User: The target is small ribosomal subunit protein bS16 from the Terrabacteria group: MAVKLRLTRVGKTKQPQYRIVAADARSPRDGRFIEILGQYNPREEPSLINVDNDKIVKWLSEGAQPSERVAKIIKISGAQEQYEAAKAAGK

The starting binder is a nanobody: EVQLLESGGGLVQPGGSLRLSCAASGFSGYFTYASWVRQAPGKGPEWVSGINHDGSYTYYADSVKGRFTISRDNSKNTLYLQMNSLRAEDTAVYYCARYALSGYSFGDYDLYRGQGTLVTVSS

Predicted structure:
Amino acid sequence: MAVKLRLTRVGKTKQPQYRIVAADARSPRDGRFIEILGQYNPREEPSLINVDNDKIVKWLSEGAQPSERVAKIIKISGAQEQYEAAKAAGK
Amino acid sequence: EVQLLESGGGLVQPGGSLRLSCAASGFSGYFTYASWVRQAPGKGPEWVSGINHDGSYTYYADSVKGRFTISRDNSKNTLYLQMNSLRAEDTAVYYCARYALSGYSFGDYDLYRGQGTLVTVSS
């Protein structure tokens, strides 16, 4: 089963918010997902990136593919750093 | 200019405790993911622990889980690492680190680190 890490918009028109989700790549982009990984609000002061890095690292280690936007978010959140540290340790 | 200053290191016996602090200055009101990274003599850097912007998520390397506790006080712009049950293999220079996206393009981020504080765990 191929898994994608992608954003789903959930906020109001004037205050967009996003959830980061793990979803089956074969599923339509209709909102069906396997797991919620966190939220992202690009316009909140301070900017909010509130994600579960442990879940993200787990999905990355299983071969999940982040979208381009999710890839940028997980660098800022620290999940990419944690994933690289786990790989360096042979995990 | 962003500056990070670690303190609280020292010499401690195995089983002992230390509390590290990292004071930050020059940040423009942003609180982001912050982490502790350590470097033992002759080795590369090793990620130890991380904490999100408000402390609602904390993360630990397996080697320190259950012994170390990361925390932050955003009113003081300060990051902490409580280290308990210290072991000889914890001997290292400890750095606080903060990743910030410096632009909107893929790969545009900067790592900010302080000078480090030495922790020596020895009998």
């Amino acid at each position: 089963m191929a898994v994608k890490l992608r954003l789903t918009r959930v906020g109001k028109t004037k205050q967009p918010q996003y959830r980061i989700v793990a979803a089956d790549a074969r599923s339509p982009r209709d909102g069906r997902f396997i797991e919620i990984l966190g939220q992202y609000n690009p316009r909140e002061e301070p900017s909010l990136i509130n994600v579960d890095n442990d879940k993200i690292v787990k999905w990355l280690s299983e071969g999940a593919q982040p979208s381009e936007r999710v890839a940028k978010i997980i660098k800022i959140s620290g999940a990419q750093e944690q994933y690289e540290a786990a790989k360096a340790a042979g995990k | 200019e962003v500056q990070l200053l670690e303190s609280g290191g020292g010499l401690v016996q195995p089983g002992g405790s230390l509390r590290l602090s990292c004071a930050a200055s020059g940040f423009s009101g942003y609180f982001t993911y912050a982490s502790w990274v350590r470097q033992a003599p002759g080795k590369g850097p090793e990620w130890v622990s991380g904490i999100n912007h408000d402390g609602s998520y904390t993360y630990y390397a397996d080697s320190v889980k259950g012994r170390f506790t990361i925390s932050r006080d955003n009113s003081k712009n300060t990051l902490y690492l409580q280290m308990n049950s210290l072991r000889a293999e914890d001997t290292a220079v400890y750095y606080c680190a903060r990743y910030a996206l410096s632009g909107y393009s893929f790969g545009d981020y900067d790592l900010y680190r302080g000078q480090g504080t030495l922790v020596t765990v020895s009998s």

Where do they meet?

Expert: The complexes are computer models, and every binding outcome is a prediction drawn from them, with nothing measured. The nanobody's three binding loops, CDR1 to CDR3, and its framework Trp47 cover the target's loop and strand from Pro46 to Asp52, plus nearby, mostly helical surface including Lys72, Ile76, Glu81 and Gln82. Numbering is sequential along each chain and follows no antibody scheme.

User: Does changing the binder's tyrosine 33 to threonine and tyrosine 59 to glutamine weaken or strengthen binding?

Expert: It greatly weakens predicted binding. In the starting design, CDR1's Tyr33 rests on target Ser77 and Gly78 and hydrogen-bonds to Glu81 and Gln82, while CDR2's Tyr59 bonds to the target backbone at Val51 and Asn53. The variant has no reliable placement, and neither edit can be blamed alone. The starting design remains the current lead.

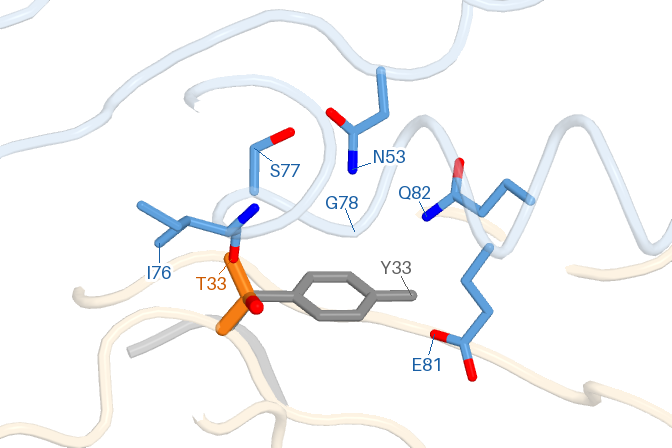
Tyrosine 33 (gray) to threonine (orange), overlaid on the earlier pose, with target residues including Glu81 and Gln82 in blue. These views use one predicted model apiece and draw its polar contacts as dashes; the text counts only contacts that most of the models share.

User: Does phenylalanine 106 to leucine improve recognition of the target?

Expert: Yes, predicted recognition improves greatly, making this the current lead. In CDR3, Phe106 touches only target Lys72, whereas Leu106 nestles among Tyr40, Arg69, Lys72 and Ile73. A branched aliphatic side chain probably fits there better than a flat ring. Binder Tyr99 also gains contact with target Lys75 and Ile76, while binder Tyr109 leaves Lys75.

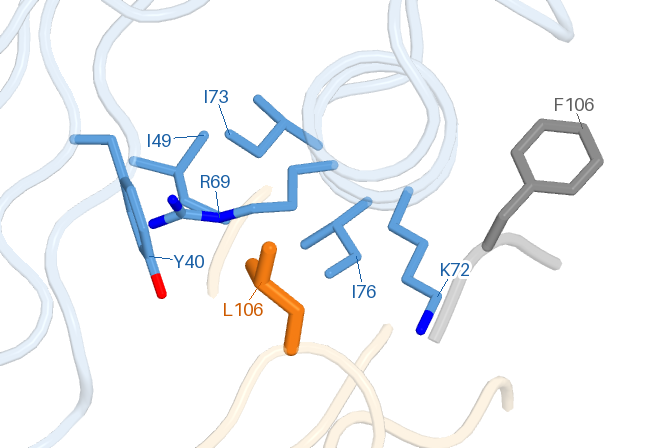
Phenylalanine 106 to leucine, with the old binder overlaid on the new pose, near target Tyr40, Arg69, Lys72 and Ile73.

User: With tyrosine 30 to alanine and tyrosine 104 to phenylalanine, does the variant gain or lose affinity?

Expert: It gains predicted affinity, and both edits carry forward. In CDR1, Ala30 keeps the contact with target Pro46 and adds Ser47, and binder Tyr109 now reaches target Ile49. Position 104 in CDR3 makes no lasting contact either way, so the share of each edit is unclear.

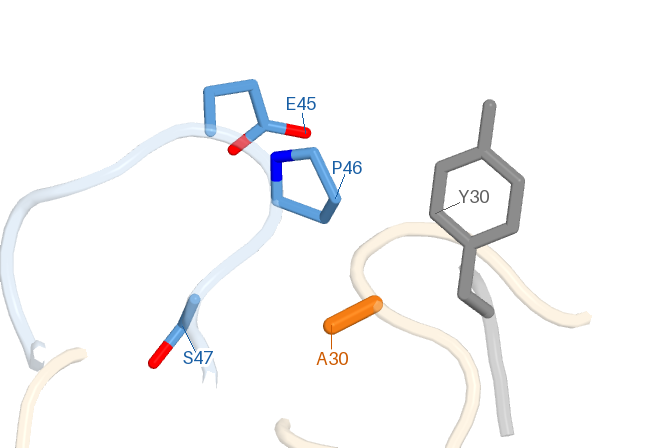
Tyrosine 30 to alanine beside target Glu45, Pro46 and Ser47.

User: What do glycine 29 to leucine and leucine 106 to isoleucine do to affinity?

Expert: They sharply reduce predicted affinity, so neither is kept. Binder Gly29 only grazes target Pro46, while Leu106 fills the pocket by target Tyr40. The variant cannot be placed with confidence, so contacts cannot show which edit is responsible.

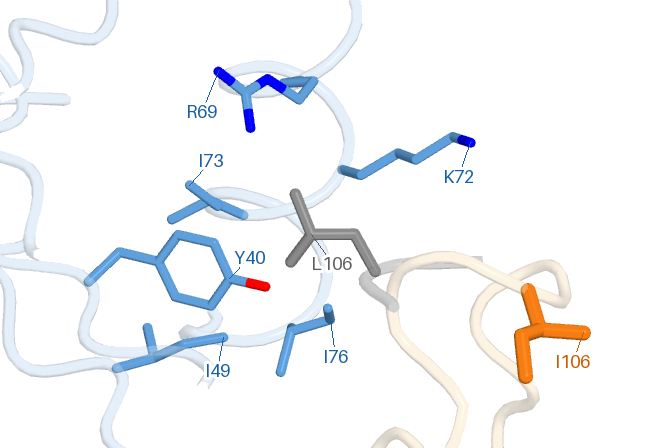
Leucine 106 to isoleucine, overlaid on the earlier pose, near target Tyr40, Lys72 and Ile73.

User: Does combining alanine 30 to tyrosine, threonine 32 to tyrosine and aspartate 110 to glutamate weaken binding?

Expert: No, it strengthens predicted binding, and this becomes the current lead. Where Thr32 in CDR1 has no stable contact, Tyr32 hydrogen-bonds to the backbone of target Ser47 and lies against Ile49 and Ile76. The restored Tyr30 touches only target Pro46, and binder position 110 stays out of contact. Tyr32 plausibly helps by covering hydrophobic surface, though no variant isolates it.

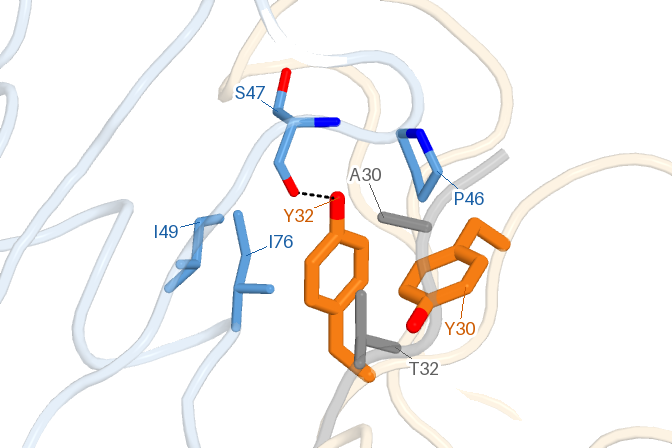
Threonine 32 to tyrosine and alanine 30 to tyrosine, with target Pro46, Ser47, Ile49 and Ile76.

User: Does the serine 35 to glycine variant hold the target more tightly?

Expert: Seemingly not; its predicted grip loosens greatly, and the current lead stands. Ser35 in CDR1 hydrogen-bonds to target Glu81. Glycine loses that bond, and binder Tyr33 loses its own bond to Glu81, suggesting that the two hydroxyls hold this carboxylate together.

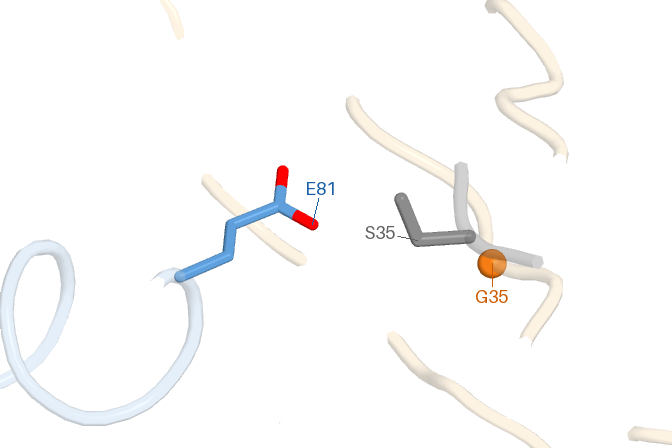
Serine 35 to glycine beside target Glu81.

User: Does leucine 106 to isoleucine alone weaken or strengthen binding?

Expert: Neither; predicted binding is steady, and leucine stays. Isoleucine keeps the same target partners and adds Ile76, so the pocket seems to accept either isomer. That casts suspicion on binder Leu29 in the earlier pairing, although the background differs.

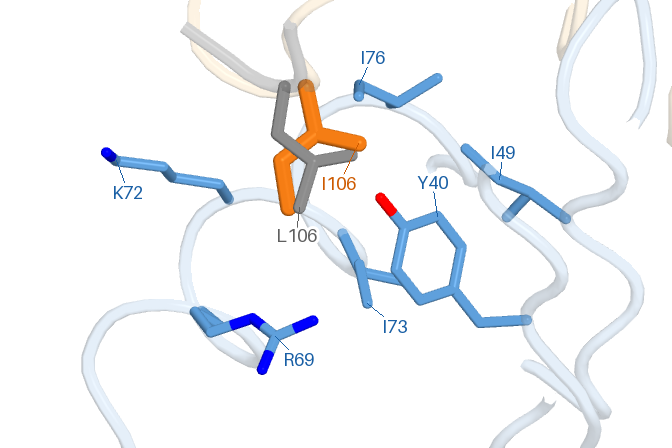
Leucine 106 to isoleucine among target Tyr40, Arg69, Lys72, Ile73 and Ile76.

User: Does tyrosine 33 to arginine improve recognition?

Expert: No, predicted recognition is far worse, and the edit is dropped. Arginine might seem a natural partner for target Glu81, yet the variant finds no dependable pose. The site probably needs tyrosine's combination of a flat ring against target Ser77 and Gly78 and hydrogen bonding to Glu81 and Gln82.

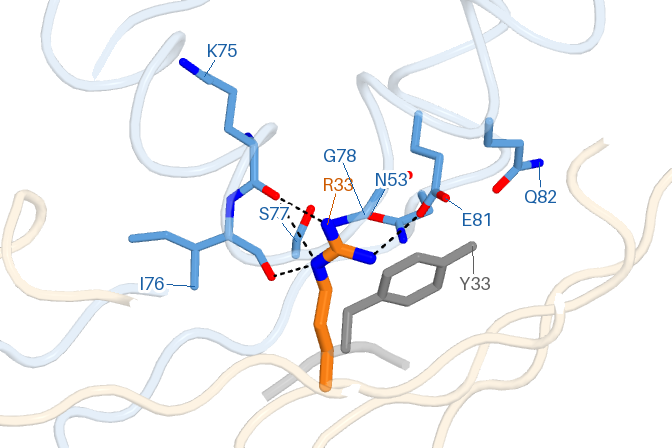
Tyrosine 33 to arginine near target Ser77, Gly78, Glu81 and Gln82.

User: Does the histidine 53 to isoleucine variant gain or lose affinity against the current lead?

Expert: Neither; predicted affinity is conserved, and histidine stays. His53 in CDR2 bonds to the backbone of target Ile49 and touches Asn50, whereas isoleucine merely brushes Pro46. Binder Tyr30 picks up a hydrogen bond to target Glu45, which may offset the loss.

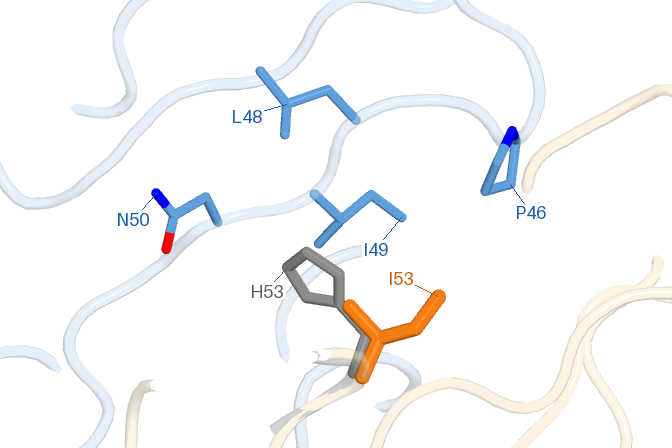
Histidine 53 to isoleucine near target Pro46, Ile49 and Asn50.

User: What do tyrosine 59 to phenylalanine and leucine 101 to glycine do to affinity?

Expert: They reduce predicted affinity steeply and are not kept. Phe59 still lies against target Asn53, Asp54 and Gln82, but lacks the hydroxyl to bond with Asn53's backbone. Gly101 in CDR3 gives up leucine's contact with target Ile76, and binder Tyr33 loses hold of target Gln82. Either edit, or both, could be responsible.

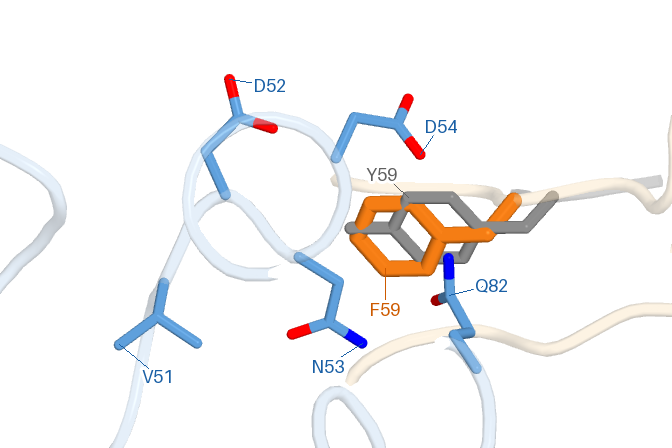
Tyrosine 59 to phenylalanine beside target Asn53, Asp54 and Gln82.

User: Does leucine 101 to tryptophan weaken binding?

Expert: Yes, it is predicted to, so leucine stays. Tryptophan keeps the contact with target Ile76 and adds Ser47 and Ile49, and binder Gly103 gains a backbone bond to Ser47. However, binder His53 comes off target Asn50. The bulky ring may disturb its neighbours, and touching more surface need not mean fitting better.

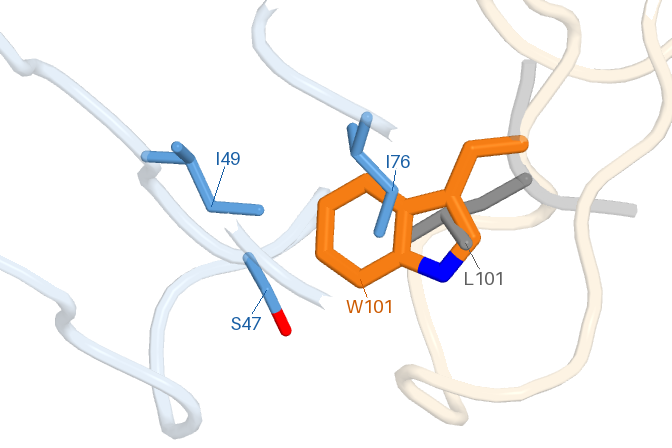
Leucine 101 to tryptophan with target Ser47, Ile49 and Ile76.

User: With tyrosine 30 to arginine and leucine 106 to isoleucine, does the binder hold on more tightly?

Expert: Seemingly not; its modelled grip is far looser, and both edits are dropped. Arg30 touches target Pro46 as tyrosine does, while Ile106 trades target Arg69 for Ile76. Since isoleucine alone is neutral, arginine is the likelier cause, though its contacts do not show why.

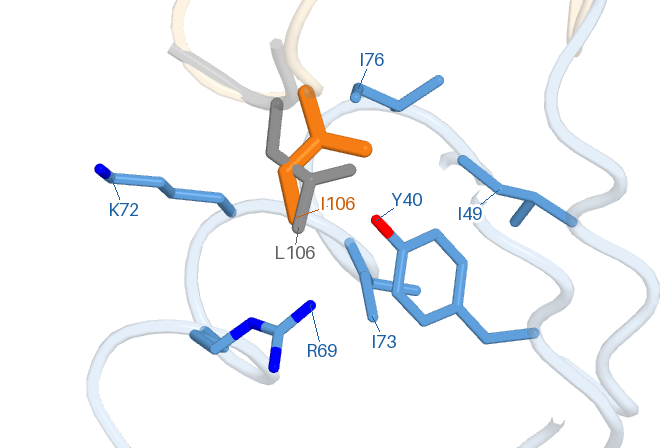
Leucine 106 to isoleucine near target Tyr40, Arg69 and Ile76.

User: Does combining tyrosine 30 to arginine, histidine 53 to tyrosine and leucine 106 to isoleucine weaken or strengthen binding?

Expert: It weakens predicted binding severely, leaving the current lead in place. Arg30 swaps target Pro46 for a salt bridge with Glu45. Tyr53 touches target Leu48 and Asn50 but loses histidine's bond to Ile49, Ile106 stays in its pocket, and binder Tyr57 leaves target Asp52. Arg30 is again a suspect, despite its salt bridge.

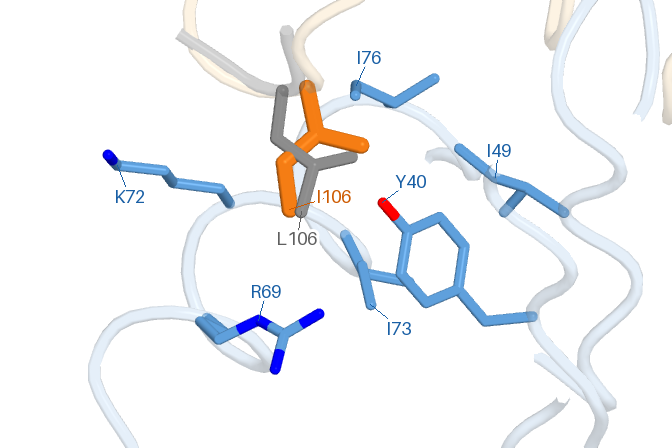
Leucine 106 to isoleucine beside target Tyr40, Arg69, Lys72 and Ile73.

User: Does serine 35 to histidine give better recognition?

Expert: No, predicted recognition worsens greatly, so serine stays. As with glycine, binder positions 35 and 33 both lose their hydrogen bonds to target Glu81. With a smaller and a larger residue failing alike, the position appears to need a short, well-placed hydroxyl.

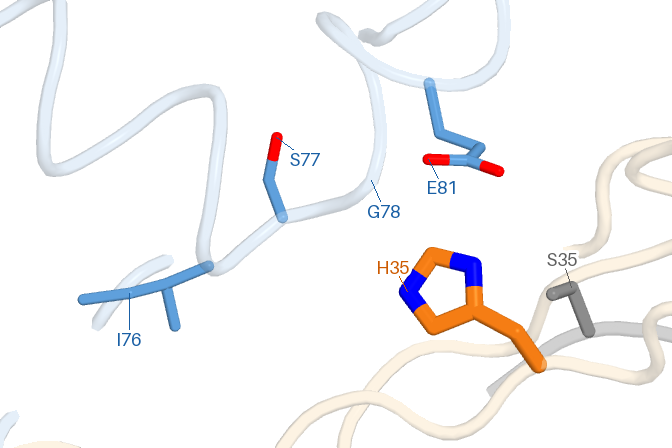
Serine 35 to histidine near target Gly78 and Glu81.

User: Does the tyrosine 59 to isoleucine variant gain or lose affinity?

Expert: It loses a great deal of predicted affinity and is set aside. Isoleucine retains only target Gln82, giving up Asp54 and Asn53 with its backbone bond. Binder Tyr33 and Trp47 also lose Gln82, and Tyr33's new backbone bond to target Ile76 does not compensate. Tyr59 probably helps position this whole patch.

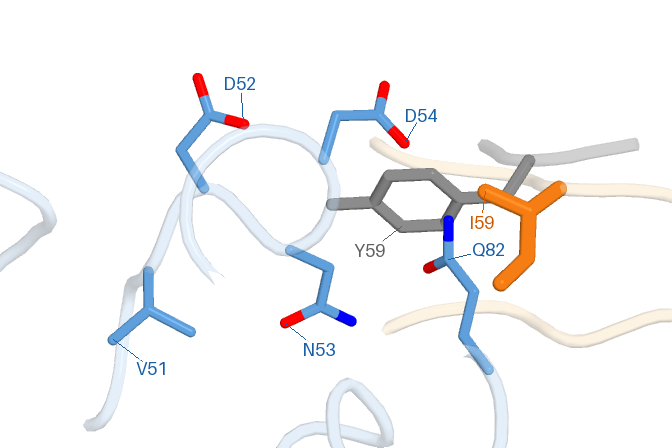
Tyrosine 59 to isoleucine with target Asn53, Asp54 and Gln82.

User: What does glycine 107 to tyrosine do to affinity?

Expert: It leaves predicted affinity about the same, and glycine stays. Gly107 in CDR3 skims target Lys72, whereas tyrosine rests on it and hydrogen-bonds to Glu68. Such contacts with charged residues may only repay the cost of displacing water.

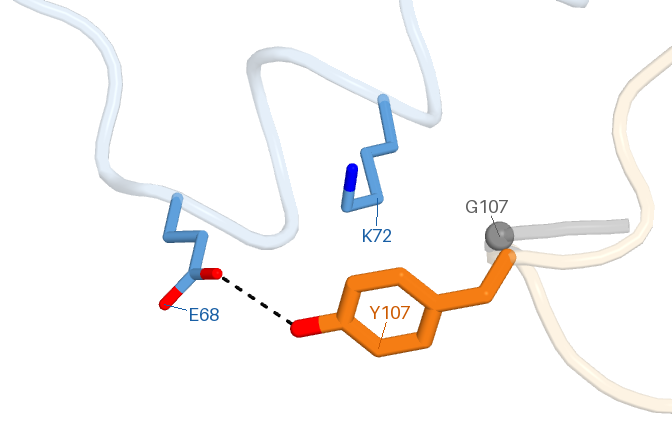
Glycine 107 to tyrosine beside target Glu68 and Lys72.

User: Do tyrosine 30 to leucine and tyrosine 33 to isoleucine weaken binding?

Expert: Yes, predicted binding is far weaker, and neither is kept. No trustworthy pose emerges. Binder Tyr30 touches only target Pro46, whereas Tyr33 makes bonds to target Glu81 and Gln82 that isoleucine's side chain cannot. Losing Tyr33 is a plausible cause, but this pair does not isolate it.

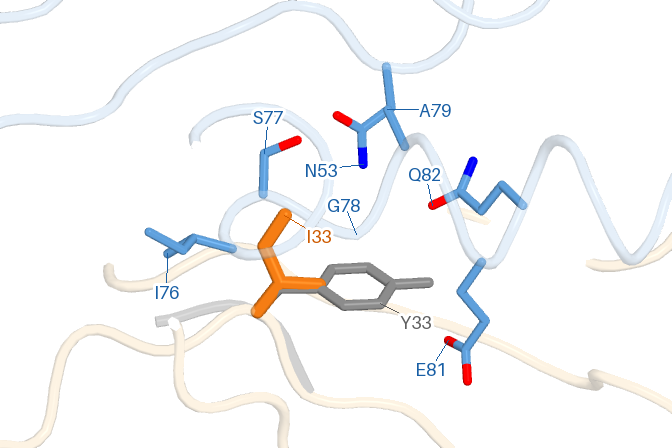
Tyrosine 33 to isoleucine, overlaid on the earlier pose, near target Gly78, Glu81 and Gln82.

User: With glycine 107 to glutamine and tyrosine 109 to threonine, does the variant hold on more tightly?

Expert: Seemingly not; its predicted grip loosens, so the current lead stands. Gln107, like glycine, hardly meets target Lys72. Thr109 keeps target Ile76 but loses Lys75, and binder Leu101 and Leu106 slip off target Ile76 and Lys72 respectively. Tyr109's ring may brace CDR3, though either edit could contribute.

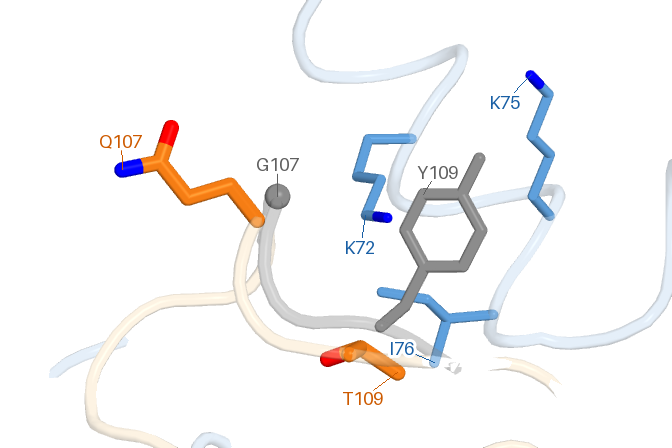
Tyrosine 109 to threonine and glycine 107 to glutamine, with target Lys72, Lys75 and Ile76.

User: Which design ranks best overall?

Expert: The current lead, which is predicted to bind far better than the start. Its net edits are threonine 32 to tyrosine, tyrosine 104 to phenylalanine, phenylalanine 106 to leucine and aspartate 110 to glutamate.

Its sequence is: EVQLLESGGGLVQPGGSLRLSCAASGFSGYFYYASWVRQAPGKGPEWVSGINHDGSYTYYADSVKGRFTISRDNSKNTLYLQMNSLRAEDTAVYYCARYALSGFSLGDYELYRGQGTLVTVSS

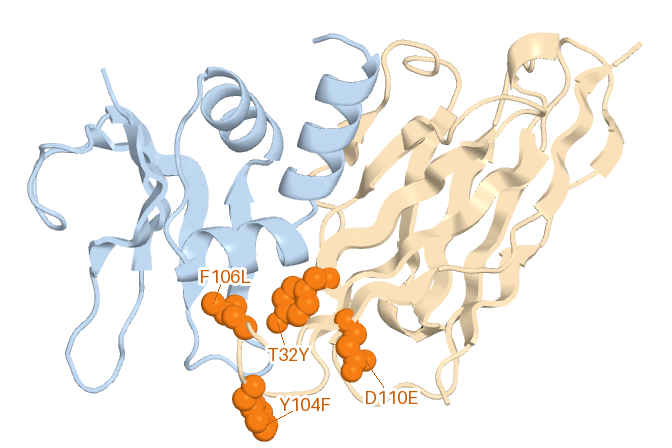
The final complex, with the target pale blue, the binder pale orange and side chains that differ from the start as orange spheres.

User: What does this target want from a binder?

Expert: The predictions favor a precise polar core: binder Tyr33 and Ser35 hydrogen-bonding to target Glu81, and binder Tyr59 spanning target Gln82 and the backbone of Asn53. Beside it, they favor leucine or isoleucine at binder position 106, in the pocket by target Tyr40 and Ile73. Binder Tyr32, Leu101 and Tyr109 gather around target Ile76, although their individual contributions are less certain. Binder positions 53 and 107 tolerate some change.

The predictions argue against replacing the binder's Tyr33, Ser35 or Tyr59, against phenylalanine at 106 or tryptophan at 101, and more tentatively against leucine at 29 or arginine at 30. They favor preserving the core hydrogen bonds and matching side chains to the available space over simply adding contacts.